The target is a DUF2188 domain-containing protein from unclassified Devosia.

Target sequence: MWATEAAMQTNWFIIFEARGAWYIDNEGTEFGPFPSKRQAGTEALTIARTFGDKGRRSRVYMPDDHGKHQMIWEGA

Starting minibinder sequence: MSLEELAEKIVDAAVEGRPEEALELFEDLLNEVGGAVAAFAILSKVMKKKGFSEIRRKHQLKVIFADSDEEAAELIKELIEELSKE

Structure prediction before any mutation:
């Protein structure tokens, strides 16, 4: 229960690939295209830290080499 | 057809009470992208635009923490079925 409730309050960033380009989904708002996973990840962290400056906790998820999304950052 | 247009057709079919059509279109979306989470993110954009952010957020955690791409895809199908009951 607490993990589900916290995740619903936490600001989520999901990095994904489509048609040869990389994107960020932030709660239904899309950023991109980016030429690489690394560049999408760097930008997602930058945006997430802006939310942290306003006191909102964020999680950033990026696919690993097997395509499974892993949390690469959590913070406020 | 763009990925956003395909996602719009999926959501429209579901909310109009045609979940079988929505599921067939979802399979098309899965074939076009790099996995179920990517498909979820594209659907998420369309669901936000169409006012379904609550259902989207309800399923976000389950999809991200799925143990496999197949499990994530099945969880998204559950989301699509839930849309059809609205």
């Amino acid at each position: 229960m607490w993990a589900t409730e916290a995740a619903m309050q936490t600001n989520w960033f999901i990095i994904f690939e489509a048609r040869g380009a990389w994107y960020i989904d932030n709660e239904g708002t899309e950023f991109g295209p980016f030429p690489s996973k690394r560049q999408a990840g760097t930008e997602a962290l930058t945006i997430a830290r802006t939310f942290g400056d306003k006191g909102r906790r964020s999680r950033v998820y990026m696919p690993d080499d097997h395509g499974k999304h892993q949390m690469i950052w959590e913070g406020a | 057809m763009s990925l956003e247009e395909l996602a719009e057709k999926i959501v429209d079919a579901a909310v109009e009470g045609r979940p079988e059509e929505a599921l067939e279109l979802f399979e098309d979306l899965l074939n076009e992208v790099g996995g179920a989470v990517a498909a979820f993110a594209i659907l998420s954009k369309v669901m936000k635009k169409k006012g379904f952010s609550e259902i989207r957020r309800k399923h976000q955690l389950k999809v991200i923490f799925a143990d496999s791409d197949e499990e994530a895809a099945e969880l998204i199908k559950e989301l699509i079925e839930e849309l059809s009951k609205e």

All structures here are computed, and every stated effect on binding comes from a calculated interface score rather than an experiment.

What happens when the binder takes two mutations, alanine 38 to tyrosine in helix 3 and arginine 57 to tyrosine in helix 4?

Computed binding goes down sharply, and the start remains the running best. Ala38 sat against target Phe16, while Arg57 formed a salt bridge with target Glu27 and hydrogen bonds to the target backbone at Ala7 and Met8. The variant cannot be placed reliably; crowding, lost charge pairing or both could be responsible.

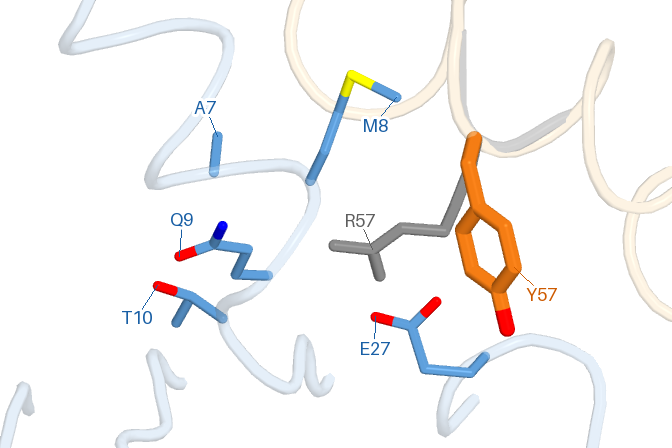
Arginine 57 to tyrosine is overlaid on the earlier pose, with the old side chain gray, the new one orange, and target residues including Ala7, Met8 and Glu27 blue. Dashes in these pictures mark polar contacts in a single prediction; the discussion ignores those that don't recur across predictions.

How does lysine 48 to serine, in the binder's helix 3, fare?

It scores below the running best. Lysine lay against target Gly28 and hydrogen-bonded to Thr29, whereas serine bonds to the target backbone at Glu27. Binder Phe65 also loses touch with target Trp12. The longer reach of lysine seems better suited to this turn in the target.

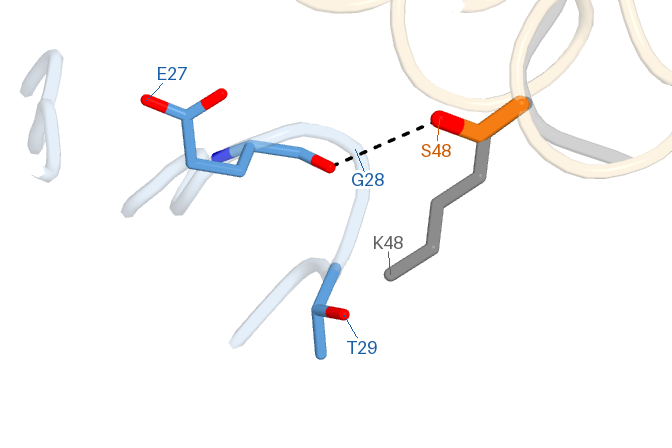
Lysine 48 to serine is shown with target Glu27, Gly28 and Thr29.

What about arginine 56 to asparagine together with arginine 57 to valine, in helix 4?

The pair is far inferior by the score. Both binder arginines formed salt bridges with target Glu27, and without them no dependable complex emerges. Leaving that acidic residue without a positive partner is a plausible cause, though this round cannot separate the mutations.

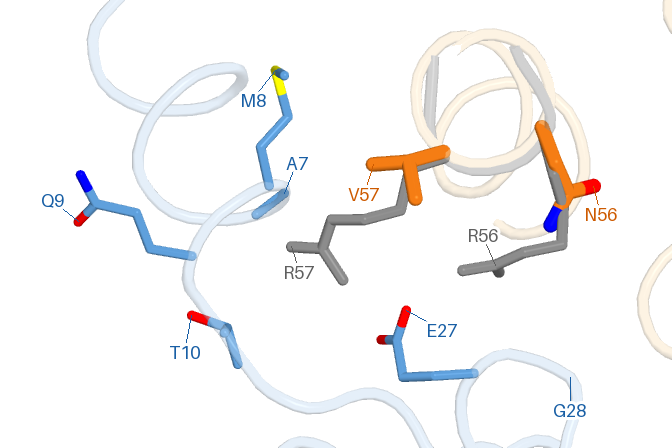
Arginine 56 to asparagine and arginine 57 to valine are overlaid on the earlier pose, near target Met8, Gln9 and Glu27.

What does the binder's alanine 38 to valine do on its own?

It is predicted to diminish binding greatly. Alanine's methyl group rested on target Phe16, and with valine the binder's position becomes uncertain. Since both residues are nonpolar, the likely problem is too little room for a branched side chain.

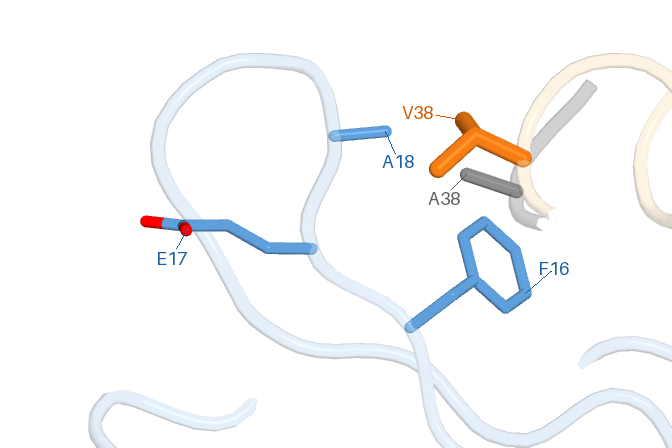
Alanine 38 to valine appears beside target Phe16, Glu17 and Ala18.

And leucine 61 to phenylalanine in helix 4, with glutamate 86 to glutamine at the binder's end?

This variant scores above the start and becomes the running best. Phe61 leans on target Trp12 as leucine did, and binder Gln60 gains contact with target Ile14. Residue 86 has no lasting contact in either form, so position 61 is the likelier contributor, but neither mutation is isolated.

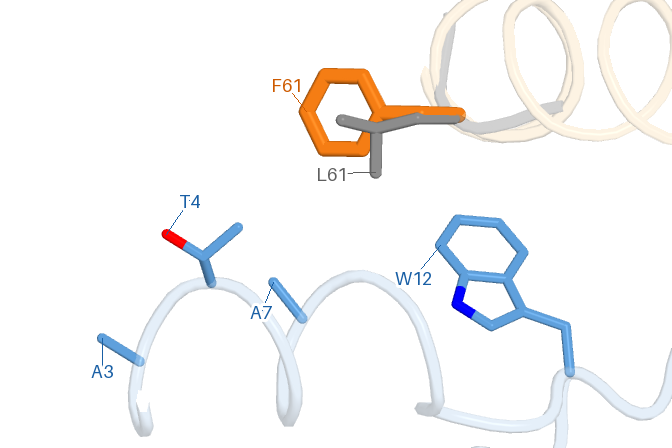
Leucine 61 to phenylalanine is shown with target Ala3, Thr4, Ala7 and Trp12.

What follows from phenylalanine 61 to glutamate at that same binder position?

Computed binding goes up by a large margin, and Glu61 is carried forward. It still rests against target Trp12. New hydrogen bonds join binder Ser44 to target Asp25 and binder Arg57 to target Gln9, while binder Ile42 and Gln60 ease away from target Phe16 and Ile14, respectively. The binder may settle differently, but the contacts do not explain the size of the gain.

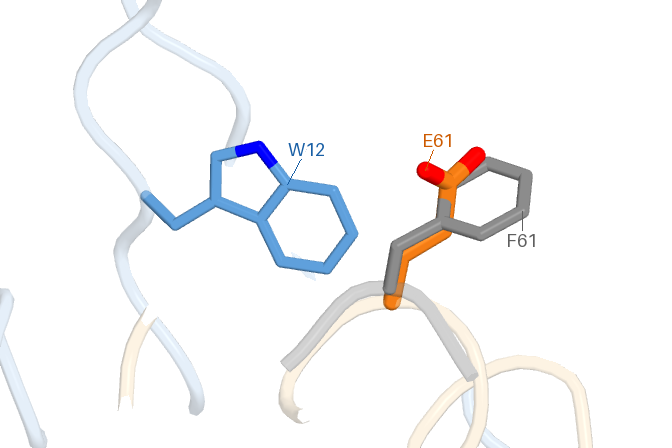
Phenylalanine 61 to glutamate is drawn next to target Trp12.

How does this design respond to alanine 38 to asparagine?

The modelled interface deteriorates. Where alanine fitted against target Phe16, asparagine only grazes Phe16, Glu17 and His69. Binder Phe40 and Ile42 gain nonpolar contacts, but binder Gln60 loses a hydrogen bond to target Glu27. Again, the site appears to prefer a very small side chain.

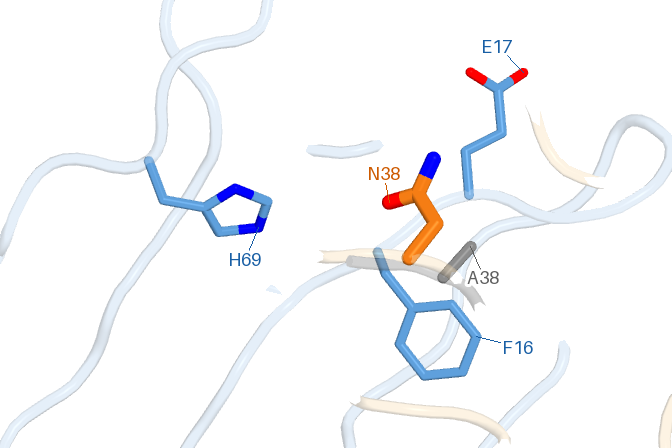
Alanine 38 to asparagine is shown among target Phe16, Glu17 and His69.

What is the effect of glutamate 54 to phenylalanine, in the binder's helix 4?

It scores far below the running best. Glu54 has no persistent partner on the target, yet the variant yields no trustworthy binding arrangement. Direct contacts offer no explanation; an effect on the binder's own fold or charge is possible.

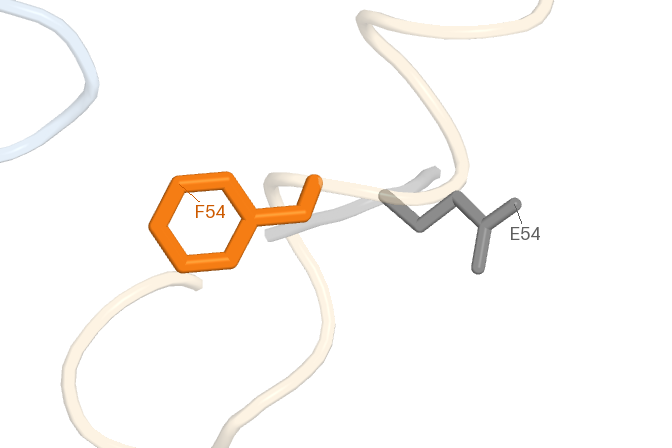
Glutamate 54 to phenylalanine is overlaid on the earlier pose, with no target residue near enough to draw.

What if phenylalanine 40 to asparagine, in helix 3, accompanies aspartate 67 to glycine, in the loop after helix 4?

Computed binding falls steeply. Binder Phe40 only brushed target Ile14, as binder Asp67 did target Lys68, but the variant has no reliable placement. Losing a large nonpolar group or loosening the loop might disturb the binder's shape, and either mutation could be at fault.

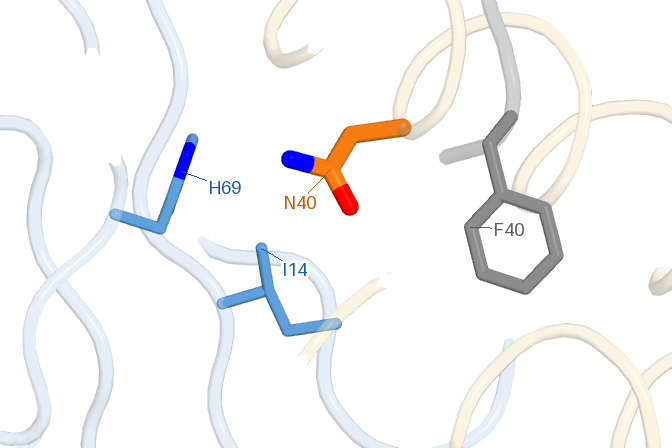
Phenylalanine 40 to asparagine appears with target Ile14 and His69.

Where do arginine 57 to glutamine and phenylalanine 65 to leucine, both in helix 4, leave the binder?

They leave it about level by the score, and neither is kept. Gln57 retains the hydrogen bond to target Gln9 but gives up the Glu27 salt bridge and a bond to the Thr10 backbone. Binder Ser44 also loses its bond to target Asp25. Removing a positive charge near the target's own Arg56 may compensate. Leu65 meets target Tyr61 as phenylalanine did.

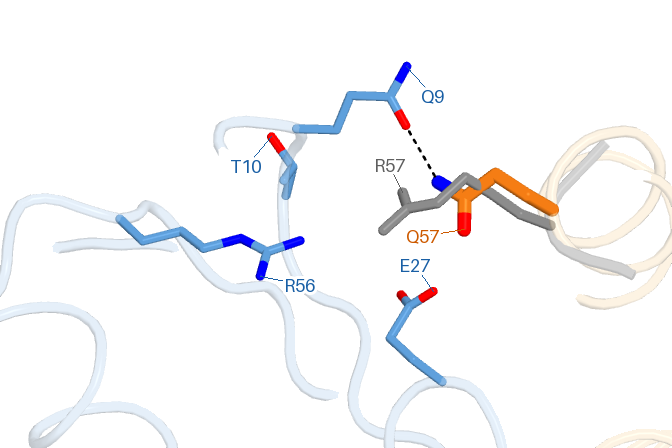
Arginine 57 to glutamine is shown with target Gln9, Thr10, Glu27 and Arg56.

What does the binder's arginine 56 to asparagine do alone?

Computed binding is essentially unchanged, so the running best stands. The salt bridge to target Glu27 disappears, as does the bond from binder Ser44 to target Asp25, while binder Phe40 and Ile42 settle onto target Ile14 and Phe16. Binder Arg57 remains available to Glu27, which suggests that one arginine there can suffice.

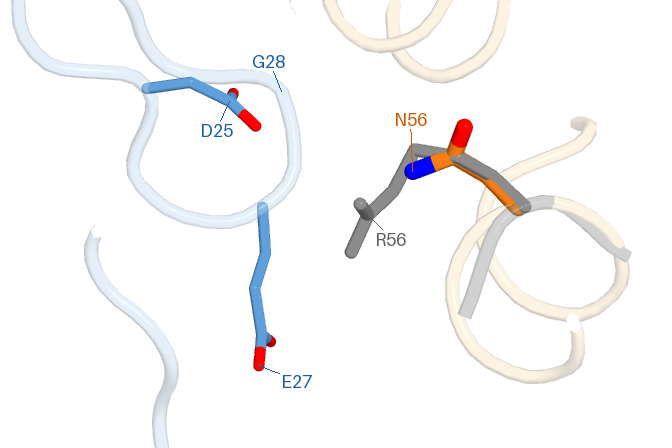
Arginine 56 to asparagine is drawn beside target Asp25, Glu27 and Gly28.

How about aspartate 67 to glutamate, in the binder's loop?

It scores about the same and is not adopted. Aspartate just reached target Lys68, and the longer glutamate keeps the charge without finding a steady partner. That glancing contact seems to count for little.

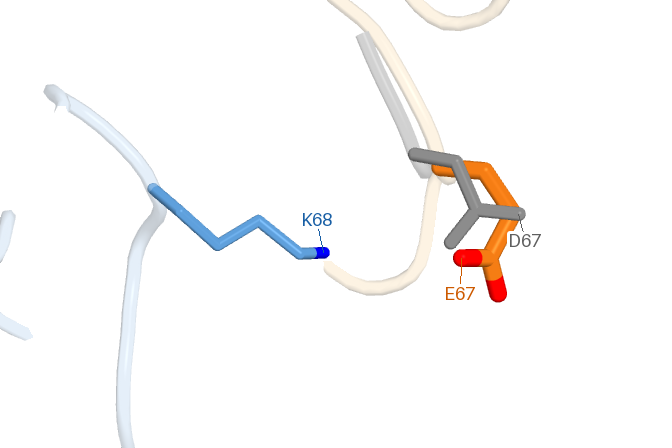
Aspartate 67 to glutamate is shown near target Lys68.

What comes of isoleucine 42 to asparagine, in the binder's helix 3?

Predicted binding holds steady, and isoleucine stays. Its light touch on target Phe16 vanishes with asparagine. Binder Arg56 gains a hydrogen bond to the backbone of target Glu27, while binder Ser44 loses its bond to target Asp25. Position 42 appears to lie at a tolerant edge of the interface.

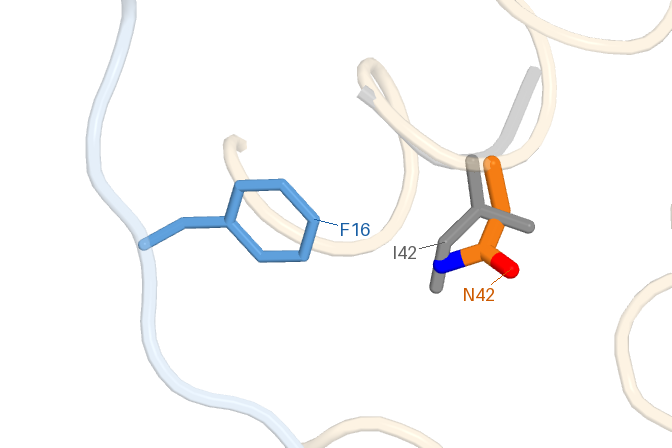
Isoleucine 42 to asparagine appears alongside target Phe16.

How does the binder fare with alanine 38 to methionine plus glutamate 61 to tryptophan?

The modelled interface deteriorates badly. The old residues lay against target Phe16 and Trp12, respectively, and the bulkier pair gives no convincing complex. This agrees with the other enlargements of Ala38, although tryptophan's share is unknown.

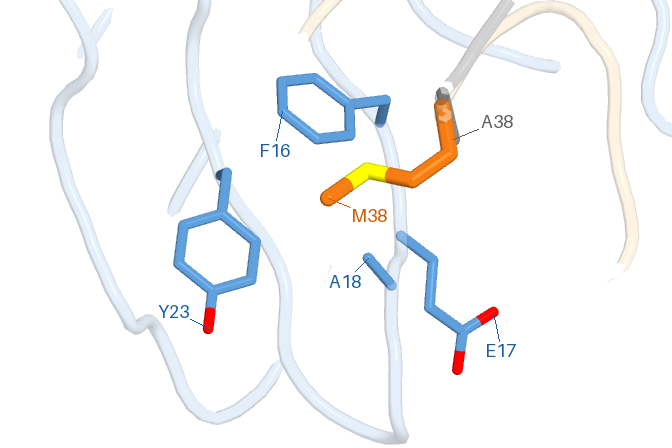
Alanine 38 to methionine is overlaid on the earlier pose, with target Phe16, Glu17, Ala18 and Tyr23.

What happens with phenylalanine 40 to tyrosine and phenylalanine 65 to tyrosine, each adding a hydroxyl to a binder ring?

Together they are predicted to boost binding, and both enter the running best. Tyr65 keeps the contact with target Tyr61, adds a hydrogen bond to it and reaches target Trp12. Tyr40 only skims target Ile14 and Asp25. Binder Ile42, Arg57 and Gln60 also close onto target Phe16, Glu27 and Ile14, respectively. The new hydrogen bond may help, but the credit belongs to the pair.

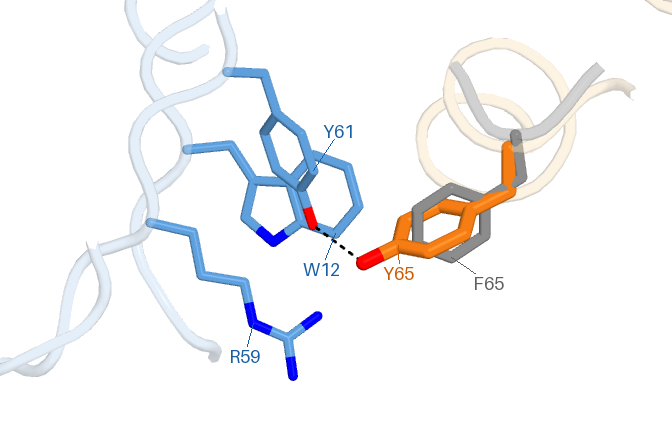
Phenylalanine 65 to tyrosine is shown with target Trp12, Arg59 and Tyr61.

What does lysine 45 to methionine do in the binder's helix 3?

It is inferior by the score, so lysine stays. Methionine touches target Phe16, Asp25, Gly28 and Glu30, but cannot form lysine's salt bridge with Glu30. Binder Ser44 also loses a hydrogen bond to the backbone of target Gly28. These polar links seem to outweigh the added contacts, including binder Ile64 against target His69.

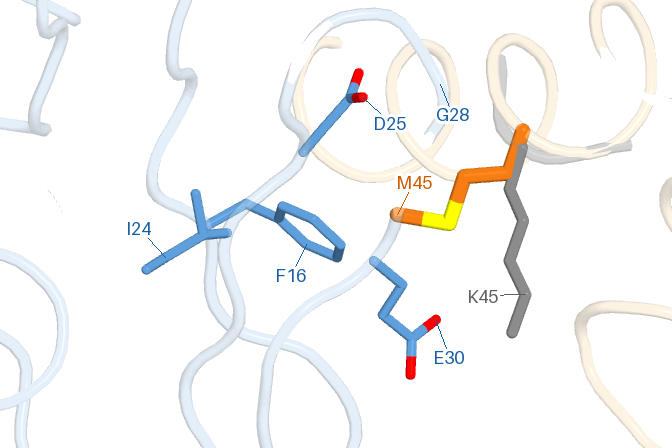
Lysine 45 to methionine is drawn among target Phe16, Asp25, Gly28 and Glu30.

Which design ranks highest overall?

It is the one carrying phenylalanine 40 to tyrosine, leucine 61 to glutamate, phenylalanine 65 to tyrosine and glutamate 86 to glutamine. It scores far above the start, and its interface is predicted with confidence.

Final sequence: MSLEELAEKIVDAAVEGRPEEALELFEDLLNEVGGAVAAYAILSKVMKKKGFSEIRRKHQEKVIYADSDEEAAELIKELIEELSKQ

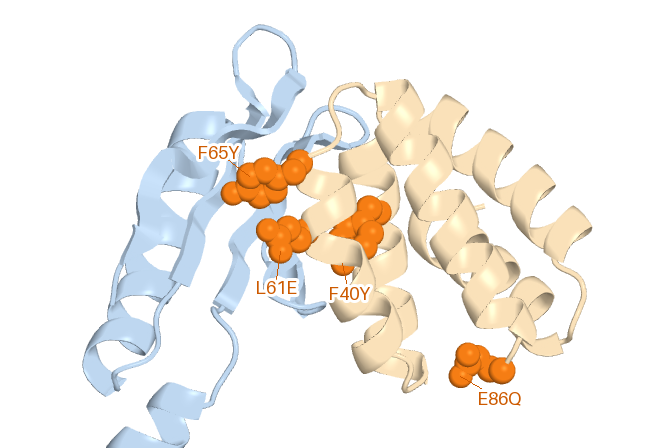
The whole final complex shows the target in pale blue and the binder in pale orange, with side chains that differ from the start as orange spheres.

What does this target want from a binder?

The predictions favor two helices covering the target's Trp12, Ile14, Phe16 and Tyr61, with positive side chains meeting the acidic residues nearby. In binder helix 3, that means a small alanine at 38 against target Phe16, lysine at 45 for target Glu30, and lysine at 48 reaching target Gly28 and Thr29. In helix 4, they favor glutamate at 61 beside target Trp12, and tyrosine at 65 against target Tyr61, tested together with tyrosine at 40. Nonpolar binder Ile64 also sits on this patch, though it is never varied.

Binder positions 42, 56 and 67 tolerate the single substitutions tried. The predictions argue against enlarging binder Ala38, removing both arginines facing target Glu27, trading the Lys45 salt bridge for nonpolar contact, placing phenylalanine at 54, or combining asparagine at 40 with glycine at 67.